Side-chain recognition between a minibinder and a Nannocystis DUF6892 protein

The target was a DUF6892 domain-containing protein from Nannocystis, and the sequence used may represent a single domain of it.

Target sequence: MSKFEALRDPALRLAVVETLSKARKLDLAKIPKATSQDRVNTKTLQALVSLAVPDQALAKIAELWWEGGGHKVQHQVWPLWHGEDDTFYVHSLAGIEGLAGLKKLTLATDADLQPLLQLPALRWARLLLAGGQAKSAVLGELRARKVEVIVERMDAVPKSARPLTERV

The binder was a minibinder of 72 residues with two helices.

Starting binder sequence: MRRLRFIYNNYRYILELLRELEAEYERALARGASRREIKKFEKRIKQTREVLKRIAKRYEFLRRRYFRRRRR

Here is the predicted structure of the unmutated complex.
């Protein structure tokens, strides 16, 4: 089983796919196009999360960014997603330790944070957390290991907090 | 309101998609694209605008409720 296949959560796999695609390390030309604008396109999702990703490519990922909304591959799966559910949340961090070179992580998650302690190169994390995760002992342990940890709540209003009004 | 950030990020991304779609539409007009192609653009633009309006209305509703709960 490849390290990519060990990533249990589909959203975590999507985050990896997006990172590698942006770095031109993964070709998405053969991914089936979405046939609906208003739902998860299952064929598109399955094609993306089933890509053959070499362990070598994962090892070179130094930064991973996934906030659960506004990502290119997420809009390939559900083009006009409303943003009001947890469809693109990371619900499990199982297998994330396969990203052996990961130094910087921005992640929206409601998962058990324990796997973060297995990231050997992690130096910086911005974690958008739900519920009581902000009190997780994992956060203190990361800080004790000199990882800079910034905790934000998923329900936080963006700093601009301005109306989204423009006539479109 | 655990999802305000996601709704905001999603709105911003779809707005950028709309801008790209509108630019493609203008280029199609300039090159004399077929009536069928032009109608496809118009339908996609209309659908995308309606979704953005719905998201914006929902975001503003939730944002206002969030501020009321946080006034303390």
């Amino acid at each position: 089983m490849s390290k990519f296949e060990a990533l249990r959560d589909p959203a975590l796999r999507l985050a990896v796919v997006e990172t590698l695609s942006k770095a031109r390390k993964l070709d998405l030309a053969k991914i089936p196009k979405a046939t609906s604008q208003d739902r998860v396109n299952t064929k598109t999702l399955q094609a993306l999360v089933s890509l053959a990703v070499p362990d070598q490519a994962l090892a070179k990922i130094a930064e991973l960014w996934w906030e659960g909304g506004g990502h290119k591959v997420q809009h390939q799966v559900w083009p006009l997603w409303h943003g009001e559910d947890d469809t693109f949340y990371v619900h499990s961090l199982a297998g994330i330790e396969g990203l052996a070179g990961l130094k910087k992580l921005t992640l929206a998650t409601d998962a058990d944070l324990q796997p973060l302690l297995q990231l050997p190169a992690l130096r910086w994390a911005r974690l958008l957390l739900a519920g009581g995760q902000a009190k997780s002992a994992v956060l203190g342990e990361l800080r004790a290991r000199k990882v800079e940890v910034i905790v934000e709540r998923m329900d936080a209003v963006p700093k601009s907090a301005r109306p989204l009004t423009e006539r479109v | 309101m655990r999802r305000l950030r996601f709704i905001y990020n999603n709105y911003r991304y779809i707005l950028e998609l709309l801008r790209e779609l509108e630019a493609e539409y203008e280029r199609a007009l300039a090159r004399g694209a077929s009536r069928r192609e032009i109608k496809k653009f118009e339908k996609r633009i209309k659908q995308t605008r309606e979704v953005l309006k719905r998201i914006a209305k929902r975001y503003e509703f939730l944002r206002r409720r969030y501020f009321r709960r946080r006034r303390r």

The site on the target consisted mostly of loops. One stretch, from E67 to Y89, held several glycines, the helical residues K72 and H75, the hydrophobic L80 and W81, and the acidic E84, D85 and D86. Another ran from M154 to V168 at the end of the chain. Strand residues R126, L128 and E152 and loop residues Q37 and D38 lay at the site as well. All structures and binding changes described here were predicted by a computational model, and none was observed experimentally.

Each mutant carried one edit to the binder and was compared with the parent sequence, meaning the best design up to that point.

1. F6L left computed binding about where it had been. In the binder's first helix, F6 had spread its ring across target residues E67, G68, Y89, A108 and M154, whereas leucine reached only G68. The hydrogen bond from binder R3 to the backbone of target E84 also disappeared, along with the contact between binder N9 and target G69. That so much could be given up suggested that the ring brought little net benefit, despite its many neighbors.

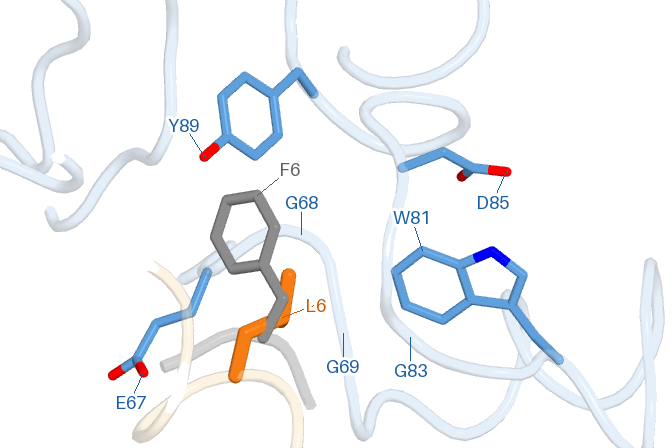
The F6L edit near target residues E67, G68, W81 and Y89, with the old side chain in gray, the new one in orange and the target's residues in blue. Only one of the repeated predictions is pictured each time, with dashes for its possible hydrogen bonds; only those that persist from model to model count as bonds in the text.

2. With L4R, the binder was about as likely to bind as before, by the model. L4, in the first helix, had lacked a lasting partner, while arginine hydrogen-bonded to the backbone of target D155 and lay against V157. Binder R5, Y8 and Y66 gained contacts along the same target loop, but R2 lost D155 and R3 lost E84. The gains and losses may have cancelled, and the parent sequence was kept.

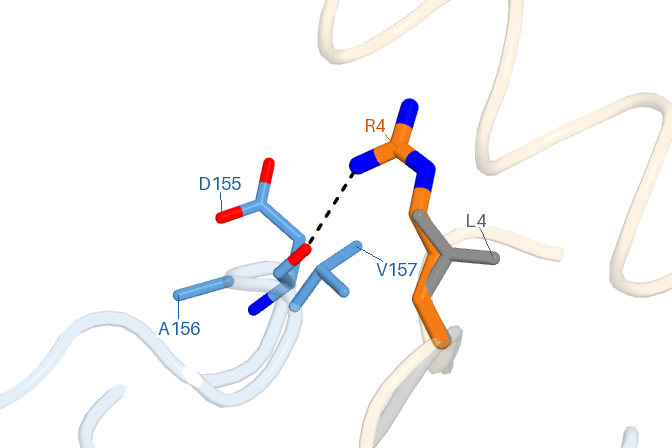
The L4R edit beside target residues D155, A156 and V157.

3. E60D made no appreciable difference to computed binding. E60, in the second helix, had hydrogen-bonded to the backbone of target L164. The shorter aspartate kept this bond, added hydrogen bonds to T165 and rested against the target from P163 to T165. Elsewhere, binder A56 gained target L164, while binder R2, R3 and R49 lost target D155, D85 and V168, respectively. New hydrogen bonds often just replace bonds to water, which may be why the richer network brought no advantage.

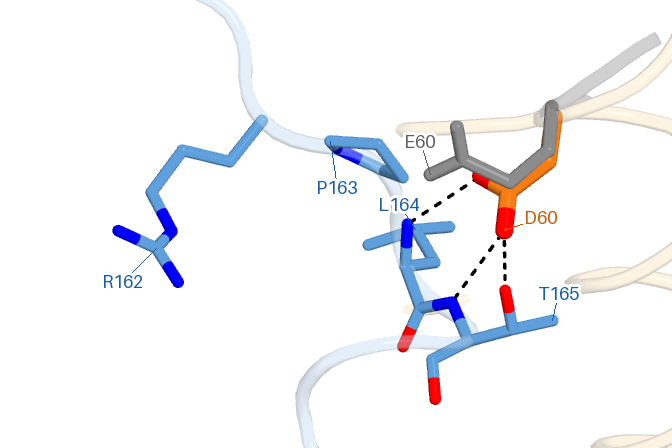
The E60D edit alongside target residues R162, P163, L164 and T165.

4. Computed binding held steady after Y11L. The tyrosine, in the first helix, had leaned on target L164, but leucine found no consistent partner, and the binder settled in a somewhat different position. Binder Y8 lost L164 too, binder R49 left target V168, and target L128 exchanged binder R5 for F6. The interface apparently could accommodate the loss of this aromatic contact.

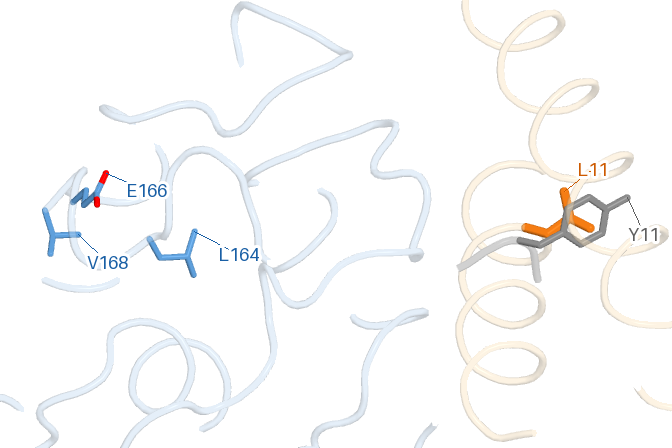
The Y11L edit with target residues L164, E166 and V168.

5. I14V made the binder less likely to bind, by the model. From the first helix, I14 had fitted against target H75 and L80. Valine, shorter by one carbon, only grazed H75 and P79. Binder N10 also lost its hydrogen bond to H75, and binder I55 and R3 parted from target H82 and D85, although F6 gained target W81. The likely reading was that isoleucine's extra reach filled a space beside L80 and helped seat the helix. The edit was discarded.

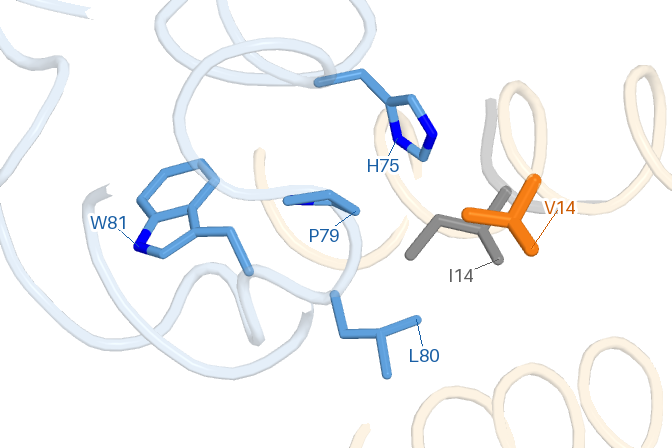
The I14V edit facing target residues H75, P79, L80 and W81.

6. F6D moved computed binding neither up nor down to any real degree. In place of the ring's broad contacts, aspartate touched target G68 and hydrogen-bonded to its backbone, while bringing a negative charge close to target E67. Binder R3 let go of target E84 and D85. Position 6 thus tolerated a small polar residue, though repulsion from E67 may have offset any benefit of the new bond.

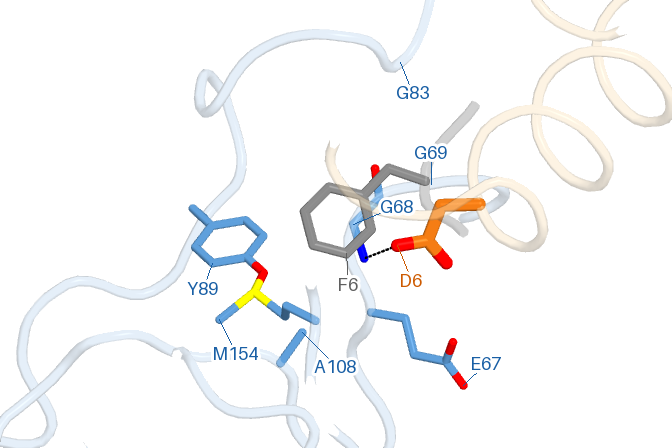
The F6D edit among target residues E67, G68, G69 and Y89.

7. The R2M mutant was no more or less likely to bind, by the model. R2, in the loop at the start of the binder, had rested against target D155, which methionine only brushed. Binder L4 picked up target V157, and binder R3 lost target D85. Despite the acidic residues nearby, the positive charge at position 2 seemed dispensable.

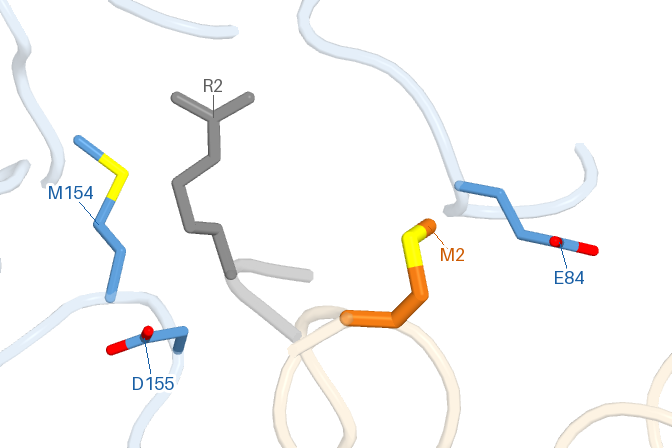
The R2M edit near target residues E84, M154 and D155.

8. For I55T, computed binding was essentially unchanged. I55, in the second helix, had touched target H82, and the smaller, more polar threonine maintained no contact with the target. Binder L4 again gained target V157. Shortening an isoleucine was tolerated here, unlike at position 14, which suggested that the H82 contact contributed little.

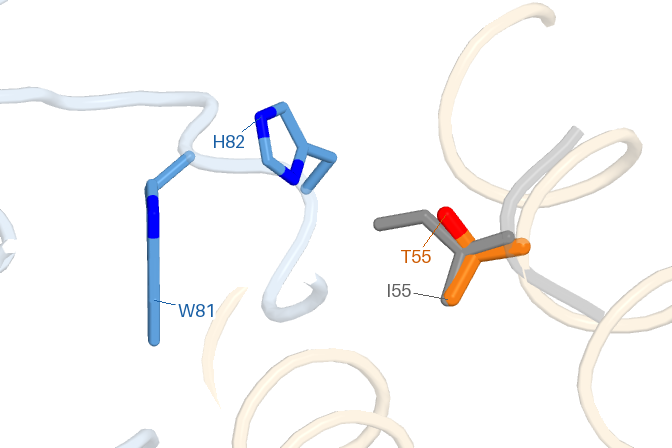
The I55T edit opposite target residues W81 and H82.

9. V51K also left computed binding level. V51, in the second helix, had lain against target L80. Lysine preserved that contact, hydrogen-bonded to the L80 backbone and formed a salt bridge with target D38. Binder R2 gained a salt bridge with target D86, and F6 reached target W81. Meanwhile target H75 lost binder N10 and I14 but gained L17. Exposed salt bridges often yield little once the cost of shedding water is paid, and that may have applied here.

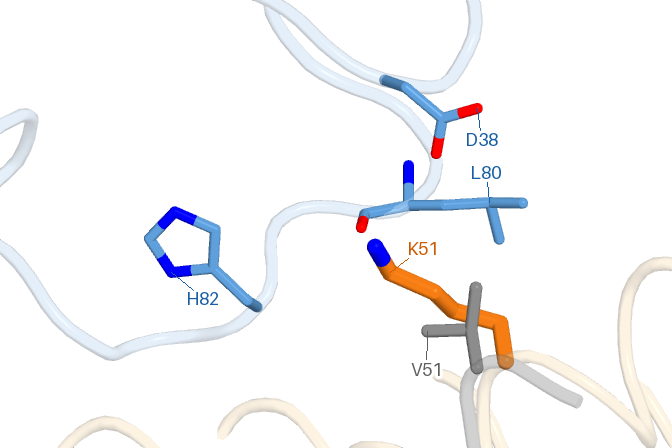
The V51K edit with target residues D38, L80 and H82.

10. With F6T, computed binding went up. Threonine retained only G68 of the ring's target partners and settled against W81 and G83. Binder L4 gained target V157, while R2 and R3 loosened their hold on target D155 and D85. Since leucine and aspartate had brought no gain, removing the ring was not enough in itself. A compact, branched, uncharged side chain plausibly suited this glycine-rich surface, where much of the available contact was with backbone. This mutant became the parent sequence.

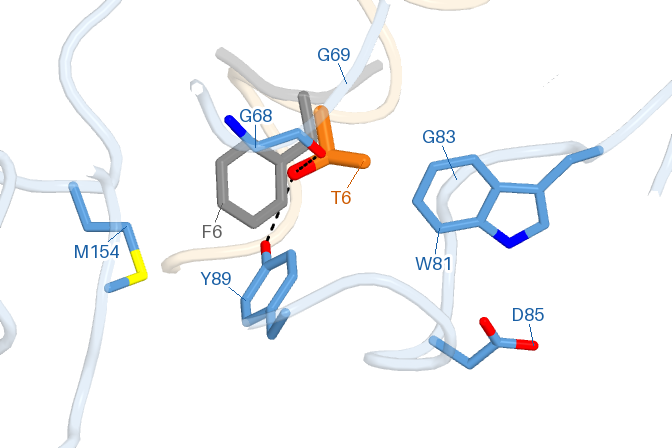
The F6T edit among target residues G68, W81, G83 and Y89.

11. R2V, added to F6T, made the binder more likely to bind, by the model. In this parent sequence, R2 only skimmed target M154 and D155, whereas valine lay against target E84. Methionine had not helped in the earlier background, so loss of charge alone was a doubtful explanation. A short, branched residue may have nestled against E84 more readily than a long, flexible one. R2V was carried forward with F6T.

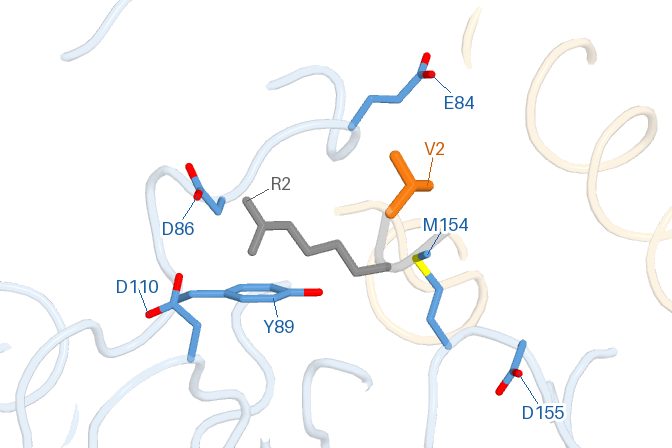
The R2V edit near target residues E84, D86, M154 and D155.

12. F67I had no clear effect on computed binding. F67, near the end of the second helix, made only glancing contact with target A161 in the parent sequence, and isoleucine made none that persisted. Binder Y11 gained a hydrogen bond to the backbone of target E166. The ring appeared to sit at the margin of the interface, where its removal cost little.

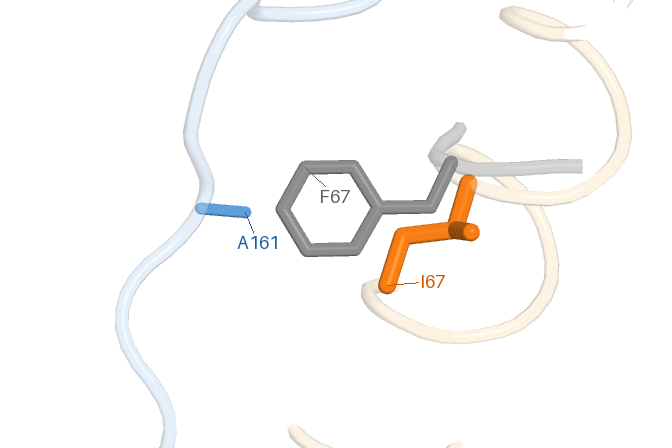
The F67I edit with target residue A161.

13. Computed binding went down sharply with N10Q. In the first helix, N10 had hydrogen-bonded to target Q74 and H75 and to the backbone of W81, while also resting against W81. Glutamine kept the W81 interactions but lost the bonds to Q74 and H75. Binder Q47 came away from target Q37 and L80, although Y11 gained the backbone bond to target E166. Both side chains end in an amide, so the likely trouble was glutamine's added length in a confined space. The edit was dropped.

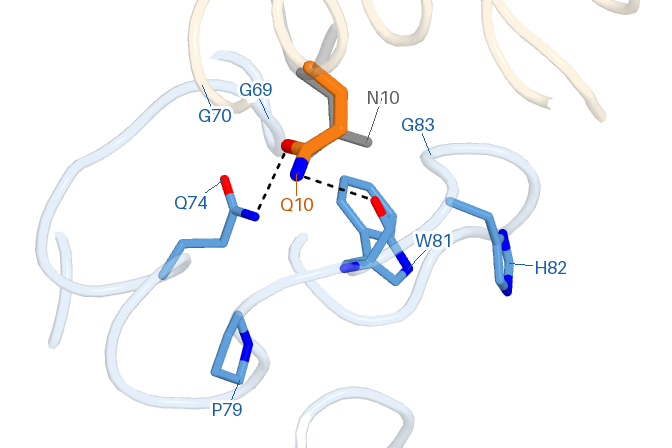
The N10Q edit surrounded by target residues G70, Q74, W81 and G83.

14. F67L left the binder about as likely to bind as the parent sequence, by the model. Like isoleucine, leucine gave up the faint contact with target A161 and found no replacement, and binder Y11 again bonded to the backbone of target E166. The two aliphatic substitutions together suggested that position 67 had little need of an aromatic ring.

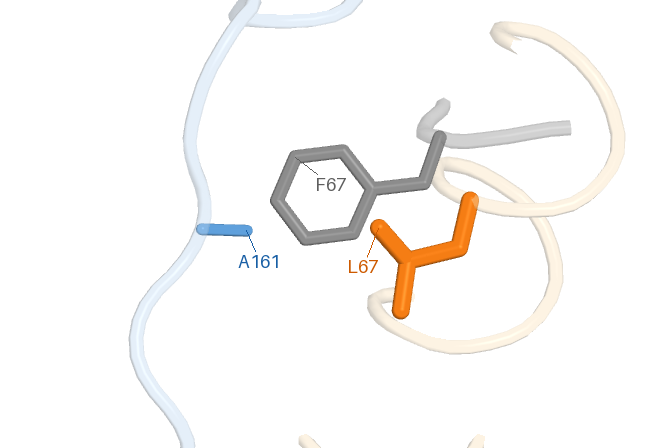
The F67L edit with target residue A161.

15. N10S sent computed binding up. Serine kept asparagine's contact with target W81 and the hydrogen bond to its backbone, while giving up the bonds to Q74 and H75. Binder T6 gained a hydrogen bond to the backbone of target G83, binder I7 met G83, and binder R3 regained target D85. Glutamine had lost the same bonds to Q74 and H75, so their loss could hardly explain its large penalty. Size fitted both results better, with the small serine probably letting the helix sit closer to the target loop. N10S joined the parent sequence.

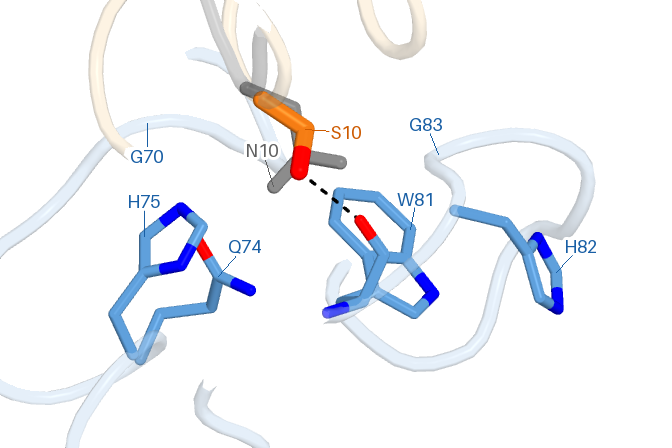
The N10S edit surrounded by target residues Q74, H75, W81 and G83.

16. After K43R, computed binding stayed much the same. Neither lysine nor arginine at this position in the second helix held any contact with the target, and the only new contact was between binder T6 and target Y89. An exchange that conserved charge away from the interface had little to act on, and it was not retained.

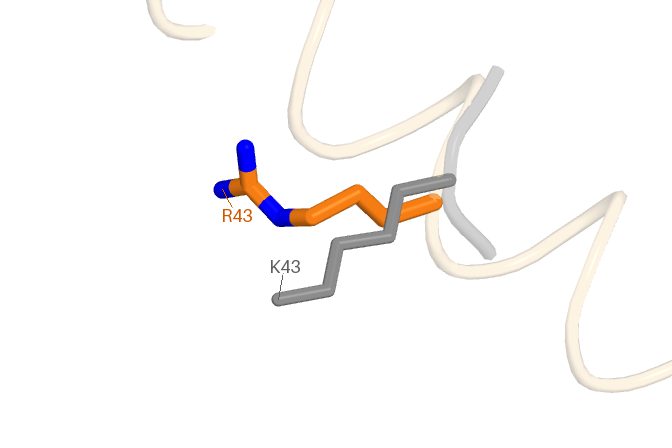
The K43R edit, with no target residue close enough to be drawn.

The best design combined R2V, F6T and N10S. By the model, it was far more likely to bind than the starting design, and its interface was predicted with confidence.

Final binder sequence: MVRLRTIYNSYRYILELLRELEAEYERALARGASRREIKKFEKRIKQTREVLKRIAKRYEFLRRRYFRRRRR

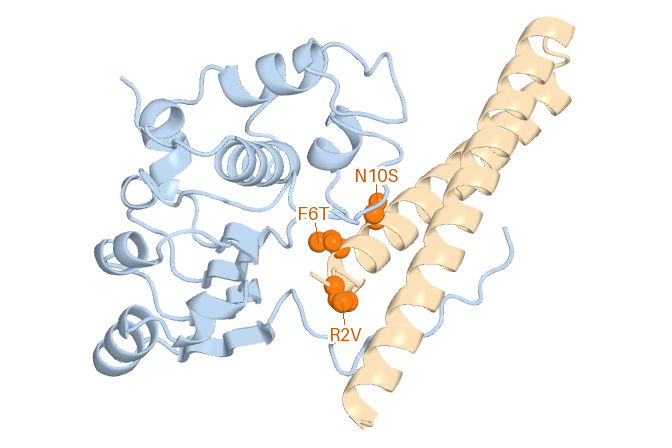
The whole final complex, with the target in pale blue, the binder in pale orange and the side chains that differ from the start as orange spheres.

Overall, the predictions favored a close fit between the binder's first helix and the target loop around W81 and G83. Position 10 did best with a small hydrogen-bonding residue, serine, and position 6 with the compact, uncharged threonine. Position 14 preferred the reach of isoleucine against target H75 and L80. Valine was favored at position 2, although its contact with target E84 was not evident in the final complex.

Around these positions, binder Y8, Y11 and Y59 covered target L164, and binder L18 and L52 met target V168. Binder R5, R12 and R58 formed salt bridges with target E152, E166 and E84, respectively. Of these supporting residues only Y11 was edited, with no net effect, so the importance of the others remained untested. The changes to avoid, according to the predictions, were lengthening the side chain at position 10 and shortening the one at position 14. Adding hydrogen bonds or salt bridges through positions 4, 51 and 60 brought no computed gain.